Nanobody edits against a WYL domain-containing protein

The target is a WYL domain-containing protein from Pullulanibacillus.

Target sequence: MAIKKHVGDIIEMIYLDQHGDMSQRTIKVISQRGALLVAYCYTKQSIRTFSTDNILSWKLIKRATVAS

Starting nanobody, numbered sequentially along its chain: QVQLVESGGGLVQAGGSLRLSCAASGRIDSTYAMGWFRQAQGKEREFVATIAWLGGPTYYTNSVKGRFTISRDDATNTVYLQMNSLKPEDTAIYYCAARRLSVLGRVSDPEKYAYWGQGTQVTVSS

Backbone model:
Amino acid sequence: MAIKKHVGDIIEMIYLDQHGDMSQRTIKVISQRGALLVAYCYTKQSIRTFSTDNILSWKLIKRATVAS
Amino acid sequence: QVQLVESGGGLVQAGGSLRLSCAASGRIDSTYAMGWFRQAQGKEREFVATIAWLGGPTYYTNSVKGRFTISRDDATNTVYLQMNSLKPEDTAIYYCAARRLSVLGRVSDPEKYAYWGQGTQVTVSS
């Protein structure tokens, strides 16, 4: 399913990190360029970079509201 | 009821190649990641590789990176392990395993895998 993530979206995902850990992360999308997703990670309370290739599953929690 | 069936093991000289196959039943579907473990005589079962889906994320133990490639064919529900540049240290029984994508924790933790094959022997002679 190719549902796209937009800047400001809050998503919940299962992520496979470089150490082989599968973990659940709640993030707010800041930007995406190619396979790199920069987001605020609520779980770690910091900005982090994720590889979209390593997002095992995800669901939308809150769609970004575009301010007029 | 047999859920995972490995094949392709055998005897090969060091430097050689083998391709292992693991056919999965329909109960093991696209909500599962699939992987390979191995167990050498007298040692604990160790993680080799995992793949989430066709073309999806993979993870390899360090000792096989660059030599082994895991792949998956969704149409036939089969996972493969292409083993190149084989070394005597790769000698082991190789097990196919499956875990749900929703199960958290390390991919190297065998306790997170719900289904296991019976194994296929790979022997690498020097």

All complexes described here are modeled, and their binding outcomes are predictions, not measurements.

How does the starting nanobody respond to Y59Q + L104R? In CDR2, Y59 lies against target H19 and G20 and hydrogen-bonds to the H19 backbone. In CDR3, L104 touches target I14 and S23.

Prediction: The design comes out far behind, with no reliable binding pose. Losing an aromatic ring and placing a charge beside hydrophobic I14 could both contribute.

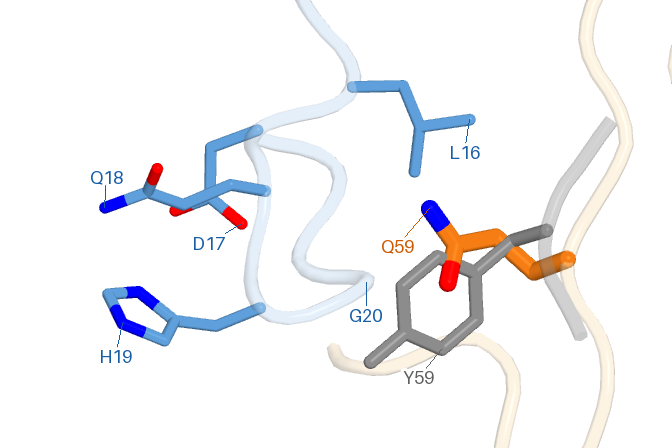
Y59Q near target H19 and G20; close-ups show old side chains in gray, new ones in orange and target residues in blue. Only one of the repeated predictions is pictured each time, with dashes for its possible hydrogen bonds; the discussion ignores those that don't recur across predictions.

What follows from R100L + V107P in CDR3? R100 only grazes target M22, while V107 touches target G20 and M22 and forms a backbone hydrogen bond with G20.

Prediction: The calculation strongly disfavors the pair and cannot place the binder with confidence. Proline has no backbone NH and restricts the loop, which may disrupt pairing with G20.

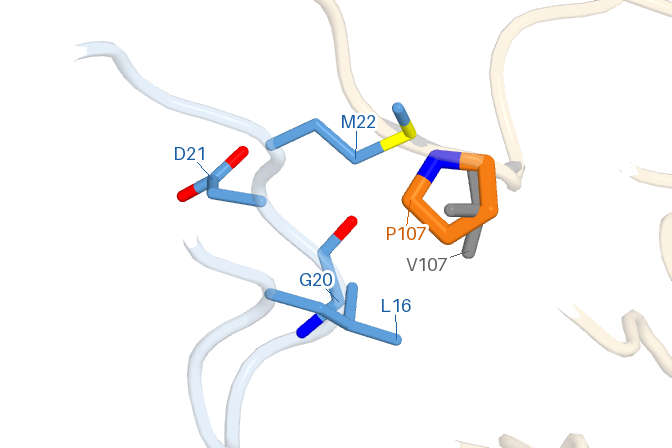
V107P overlaid on the parent's pose, near target G20 and M22.

Consider L101I + L104F, both in CDR3. L101 rests on target L56, and L104 on target I14 and S23. How does this design fare?

Prediction: It comes out ahead and becomes the parent sequence, the base for further edits. I101 adds target I14 and M22 to its contacts, and F104 adds Q24. Together they probably cover the hydrophobic face of the target's strands more fully.

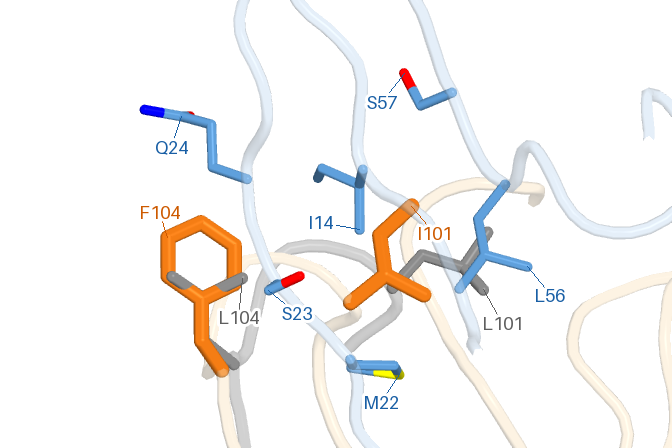
L101I + L104F with target I14, M22, Q24 and L56.

What does F104K + G105F do? F104 spans target I14, S23 and Q24, and the backbone of G105 hydrogen-bonds to that of target M22.

Prediction: These edits are predicted to be very harmful, and no dependable pose emerges. Lysine may suit the surface around I14 poorly, and a ring at 105 may crowd the paired backbones.

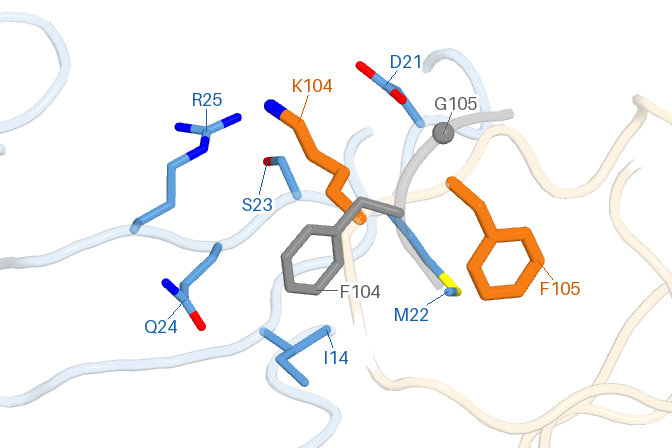
F104K + G105F overlaid on the parent's pose, near target I14, M22 and S23.

Y59 sits on the target's H19 and G20, whereas R99 in CDR3 just brushes target M22. What is the effect of Y59R + R99M?

Prediction: The design falls far behind and has no well-defined placement. Y59 had the more substantial contacts, making its loss the likelier cause, though neither edit is tested alone.

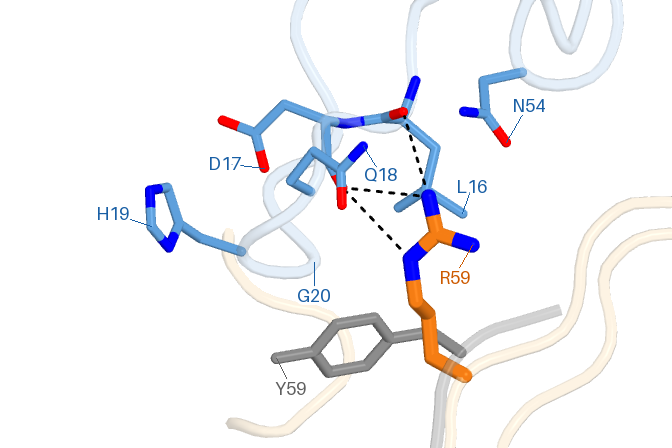
Y59R beside target Q18, H19 and G20.

How does A52F + F104M compare with the parent sequence? A52 in CDR2 contacts target L56, and F104 covers target I14, S23 and Q24.

Prediction: The calculation disfavors it. F52 reaches target L16, M22 and L56, but M104 misses Q24. Binder I101 also loses I14 and L56, and P57 loses N54. The added ring may displace neighbors that already fit.

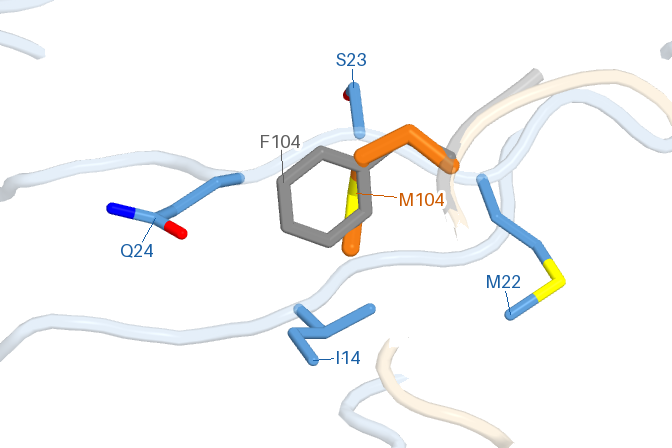
F104M with target I14, S23 and Q24.

What happens with A33L + P57V + V103I + R106K? A33 in CDR1 has no lasting contact, and P57 in CDR2 touches target N54 and L56. In CDR3, V103 skims target M22, and R106 skims target H19, G20 and D21.

Prediction: The combination is predicted to be helpful and becomes the parent sequence. L33 reaches M22, while K106 forms a salt bridge with D21 and a hydrogen bond to the H19 backbone. V57 and I103 keep their predecessors' contacts. Binder F104 gains M22, and V107 trades M22 for L16. The new hydrophobic contact and charge pair are plausible causes, but credit cannot be divided.

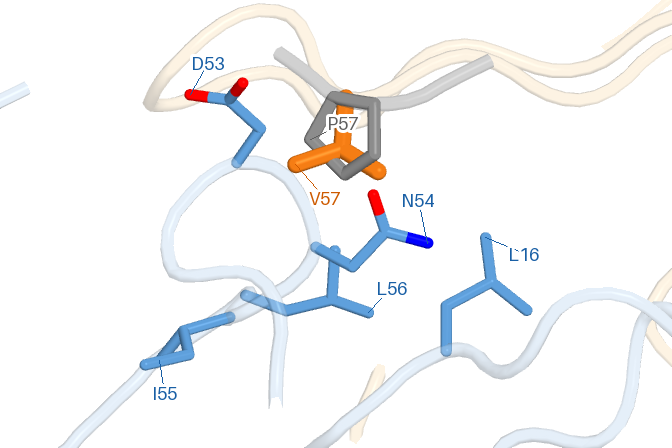
P57V near target N54 and L56.

Take Y59I + I101L + G105R + V107Q. Y59 touches target H19 and G20, and I101 target I14 and L56. G105 pairs with the target backbone at M22, and V107 does so at G20 while also touching L16. What results?

Prediction: The design trails by a wide margin, with no trustworthy pose. Polar side chains at both backbone-pairing positions may be costly, though any of the edits could contribute.

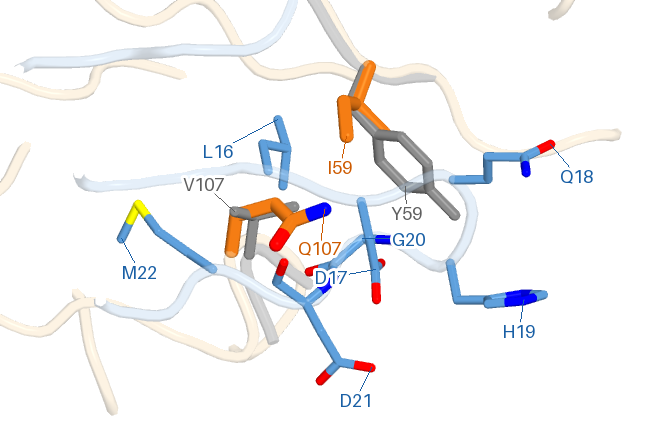
Y59I + V107Q overlaid on the parent's pose, near target L16, H19 and G20.

I101 contacts target I14 and L56, and F104 contacts target I14, M22, S23 and Q24. Where does I101L + F104W leave the design?

Prediction: It comes out behind. L101 exchanges I14 for M22, and W104 loses M22 despite its larger ring. Shape seems to matter here beyond hydrophobicity or size.

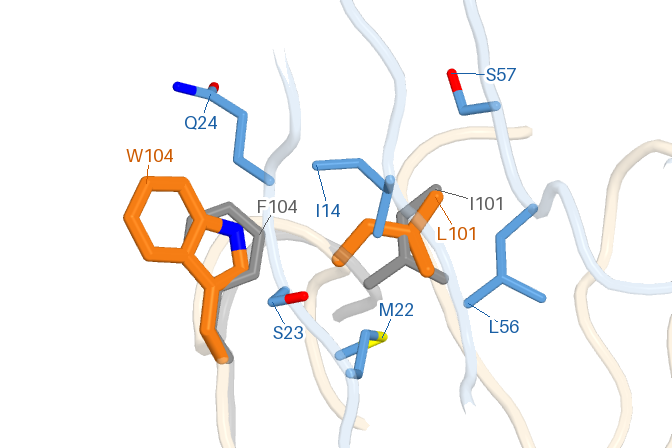
I101L + F104W with target I14, M22, Q24 and L56.

What about L33I + I101L + G105Y + V107D? L33 leans on target M22, and I101 on target I14 and L56. G105 and V107 make the backbone hydrogen bonds to target M22 and G20.

Prediction: The calculation strongly disfavors this set and finds no convincing pose. Aspartate would bring a negative charge near hydrophobic L16 and acidic D21 on the target, and tyrosine may be too bulky at 105.

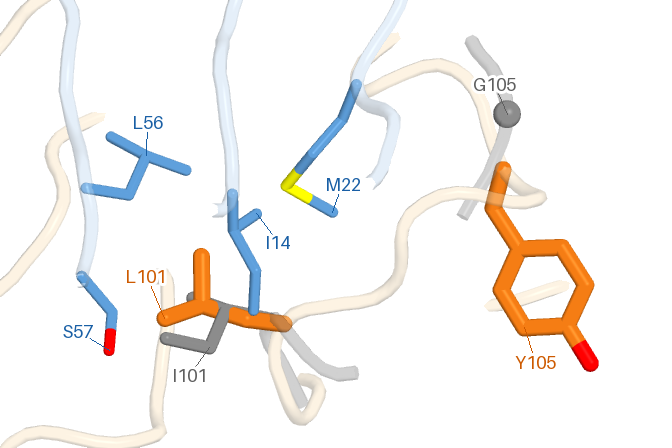
I101L + G105Y overlaid on the parent's pose, near target I14, M22 and L56.

Both L33 and R99 meet target M22, the arginine only lightly. How does L33K + R99H fare?

Prediction: It lands far behind, its position on the target uncertain. A charged lysine is probably a poor partner for methionine, although the loss of R99 may also matter.

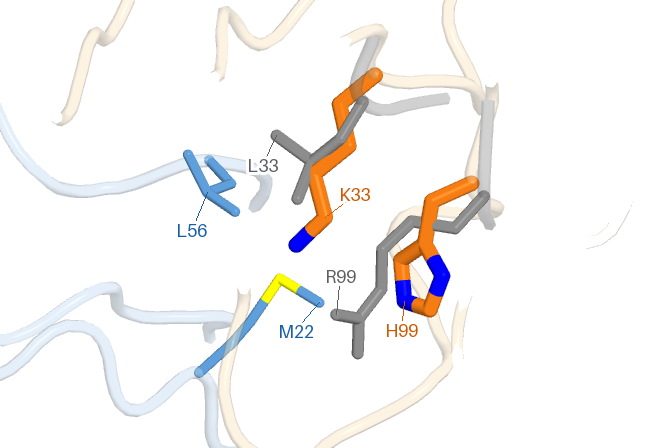
L33K + R99H overlaid on the parent's pose, near target M22 and L56.

What comes of I101V + K106S? I101 touches target I14 and L56, while K106 bonds to target D21 and the H19 backbone.

Prediction: The pair is predicted to be harmful. V101 only grazes I14 and M22, S106 loses both the salt bridge and the hydrogen bond, and binder F104 slips off M22. The shorter side chains apparently lack the reach, and serine lacks the charge.

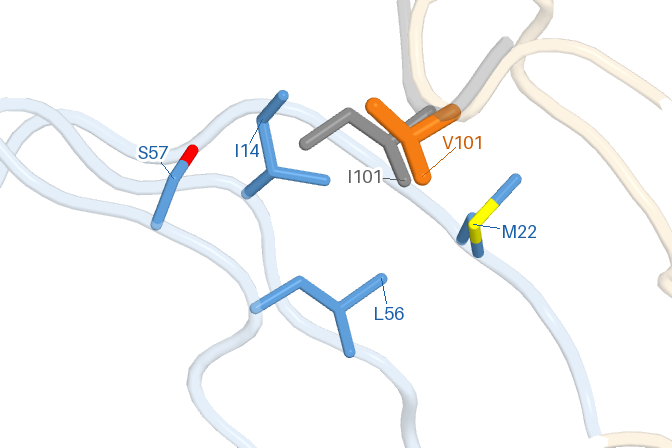
I101V with target I14, M22 and L56.

F104 lies across target I14, M22, S23 and Q24, next to the backbone bond between G105 and M22. What changes with F104L + G105T?

Prediction: The edits are predicted to be harmless, about level with the parent sequence, which is retained. L104 gives up the ring's packing, but both new residues hydrogen-bond to the M22 backbone. Binder Y59 gains bonds to the target backbone at Q18 and G20, and V57 reaches D53. These gains may offset the loss, and glycine is evidently not essential at 105.

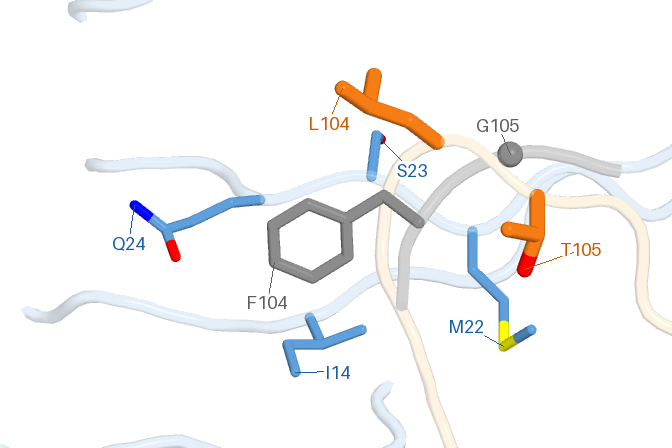
F104L + G105T with target I14, M22, S23 and Q24.

How does Y59K + I103P + K106T + V107I perform? Y59 touches target H19 and G20, I103 brushes target M22, K106 pairs with target D21, and V107 meets target L16 and G20.

Prediction: It comes out behind. K59 touches L16 and bonds to the Q18 backbone, P103 makes only glancing contacts, and T106 replaces the salt bridge with a hydrogen bond. I107 keeps the G20 bond and adds M22, but binder L33 and F104 lose M22, and F104 also loses I14. The thinner packing and missing charge pair may outweigh the gains.

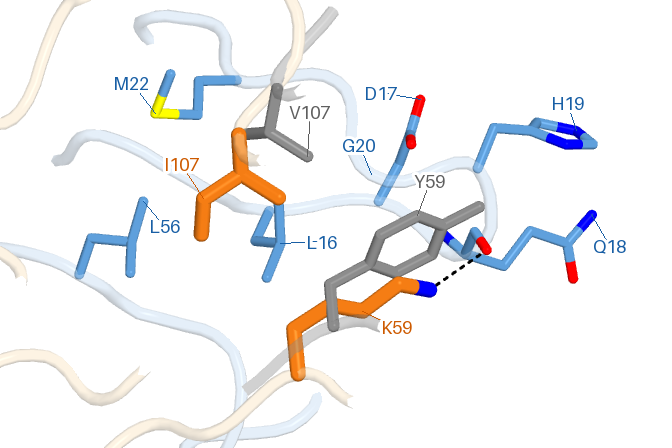
Y59K + V107I near target L16, Q18, G20 and M22.

V57 rests on target N54 and L56, R100 grazes target M22, K106 pairs with target D21, and V107 touches target L16 and G20. What does V57I + R100K + K106L + V107L bring?

Prediction: The design is heavily disfavored, though it keeps a pose. K100 still grazes M22, L106 touches D21 without a salt bridge, and L107 retains the G20 bond but packs only against L16. I57 trades L56 for D53, and binder I101 also loses L56. Uncovering that leucine and putting a nonpolar group against D21 probably both hurt.

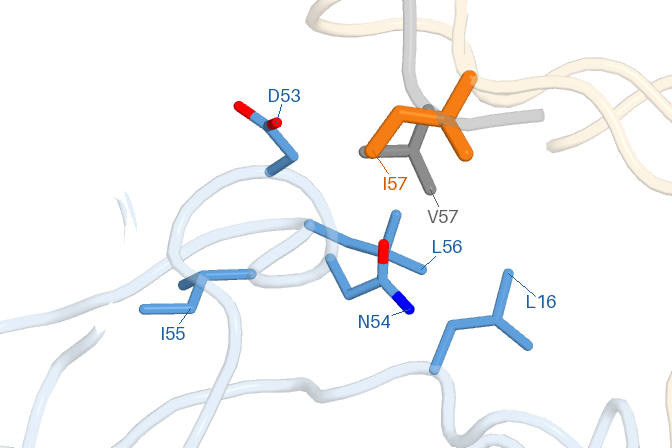
V57I with target D53, N54 and L56.

Neither M34 in CDR1 nor L54 in CDR2 makes a persistent target contact. What is the effect of M34I + L54S?

Prediction: The calculation favors the pair, which joins the parent sequence. I34 stays clear of the target, and S54 only brushes target L56. The contacts do not explain the gain; an effect on loop shape is possible.

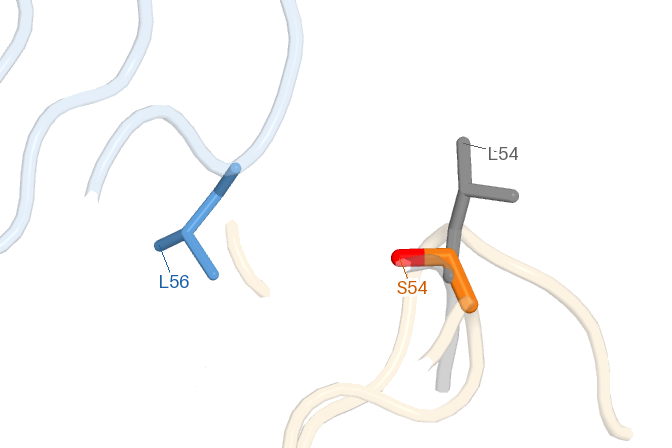
L54S near target L56.

What follows from Y59N + V107N? Y59 lies on target H19 and G20, and V107 touches target L16 and G20, bonding to the G20 backbone.

Prediction: This is predicted to be very harmful, leaving no credible pose. Small, polar asparagines probably cannot replace the packing on either side of G20.

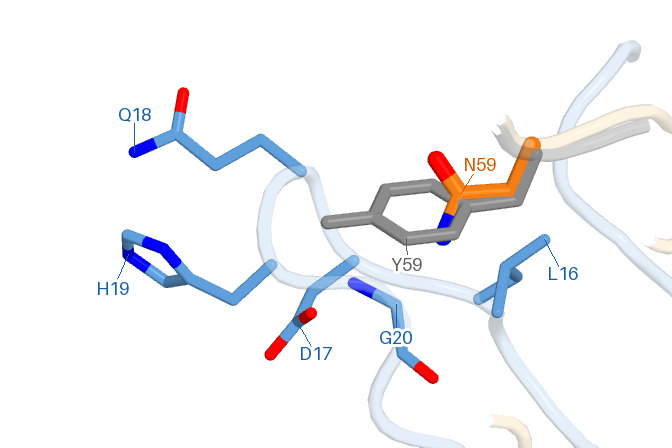
Y59N beside target Q18, H19 and G20.

How does F104Y + G105M compare? F104 covers target I14, M22, S23 and Q24, and G105 pairs with the M22 backbone.

Prediction: It comes out behind. Both new residues bond to the M22 backbone, but Y104 packs only against S23. Binder I103 takes up I14 and Q24, Y59 bonds to the Q18 backbone, and I101 loses M22. The loop appears to rearrange, perhaps to accommodate the added hydroxyl or the longer side chain at 105.

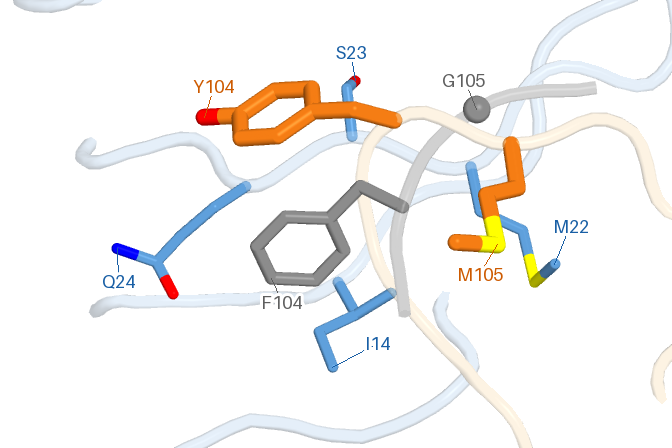
F104Y + G105M with target I14, M22, S23 and Q24.

The best design overall carries A33L + M34I + L54S + P57V + L101I + V103I + L104F + R106K. It comes out far ahead of the starting nanobody in the prediction, with moderate confidence in the modeled interface.

Final sequence: QVQLVESGGGLVQAGGSLRLSCAASGRIDSTYLIGWFRQAQGKEREFVATIAWSGGVTYYTNSVKGRFTISRDDATNTVYLQMNSLKPEDTAIYYCAARRISIFGKVSDPEKYAYWGQGTQVTVSS

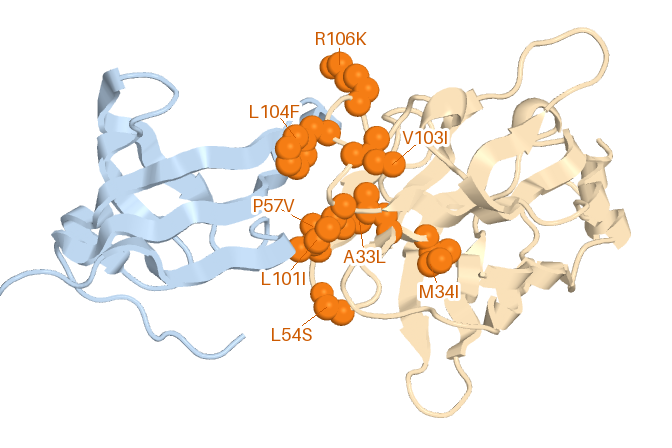
The final complex, with the target in pale blue, the binder in pale orange and side chains that differ from the start as orange spheres.

What does this target want from a binder? The predictions favor well-fitted hydrophobic side chains over target I14, L16, M22 and L56, supplied by binder L33, V57, I101, F104 and V107. They also favor CDR3 backbone pairing, from 105 to target M22 and from 107 to target G20. Glycine suits 105, and threonine is tolerated alongside L104. Lysine at 106 complements target D21, and tyrosine at 59 covers target H19 and G20.

The calculation disfavors designs with charges at 33 or 104, large side chains at 52 or 105, proline or polar residues at 107, or replacements for Y59 or K106. Because these edits all come in combinations, the preferences are inferences, and the role of any single residue remains uncertain.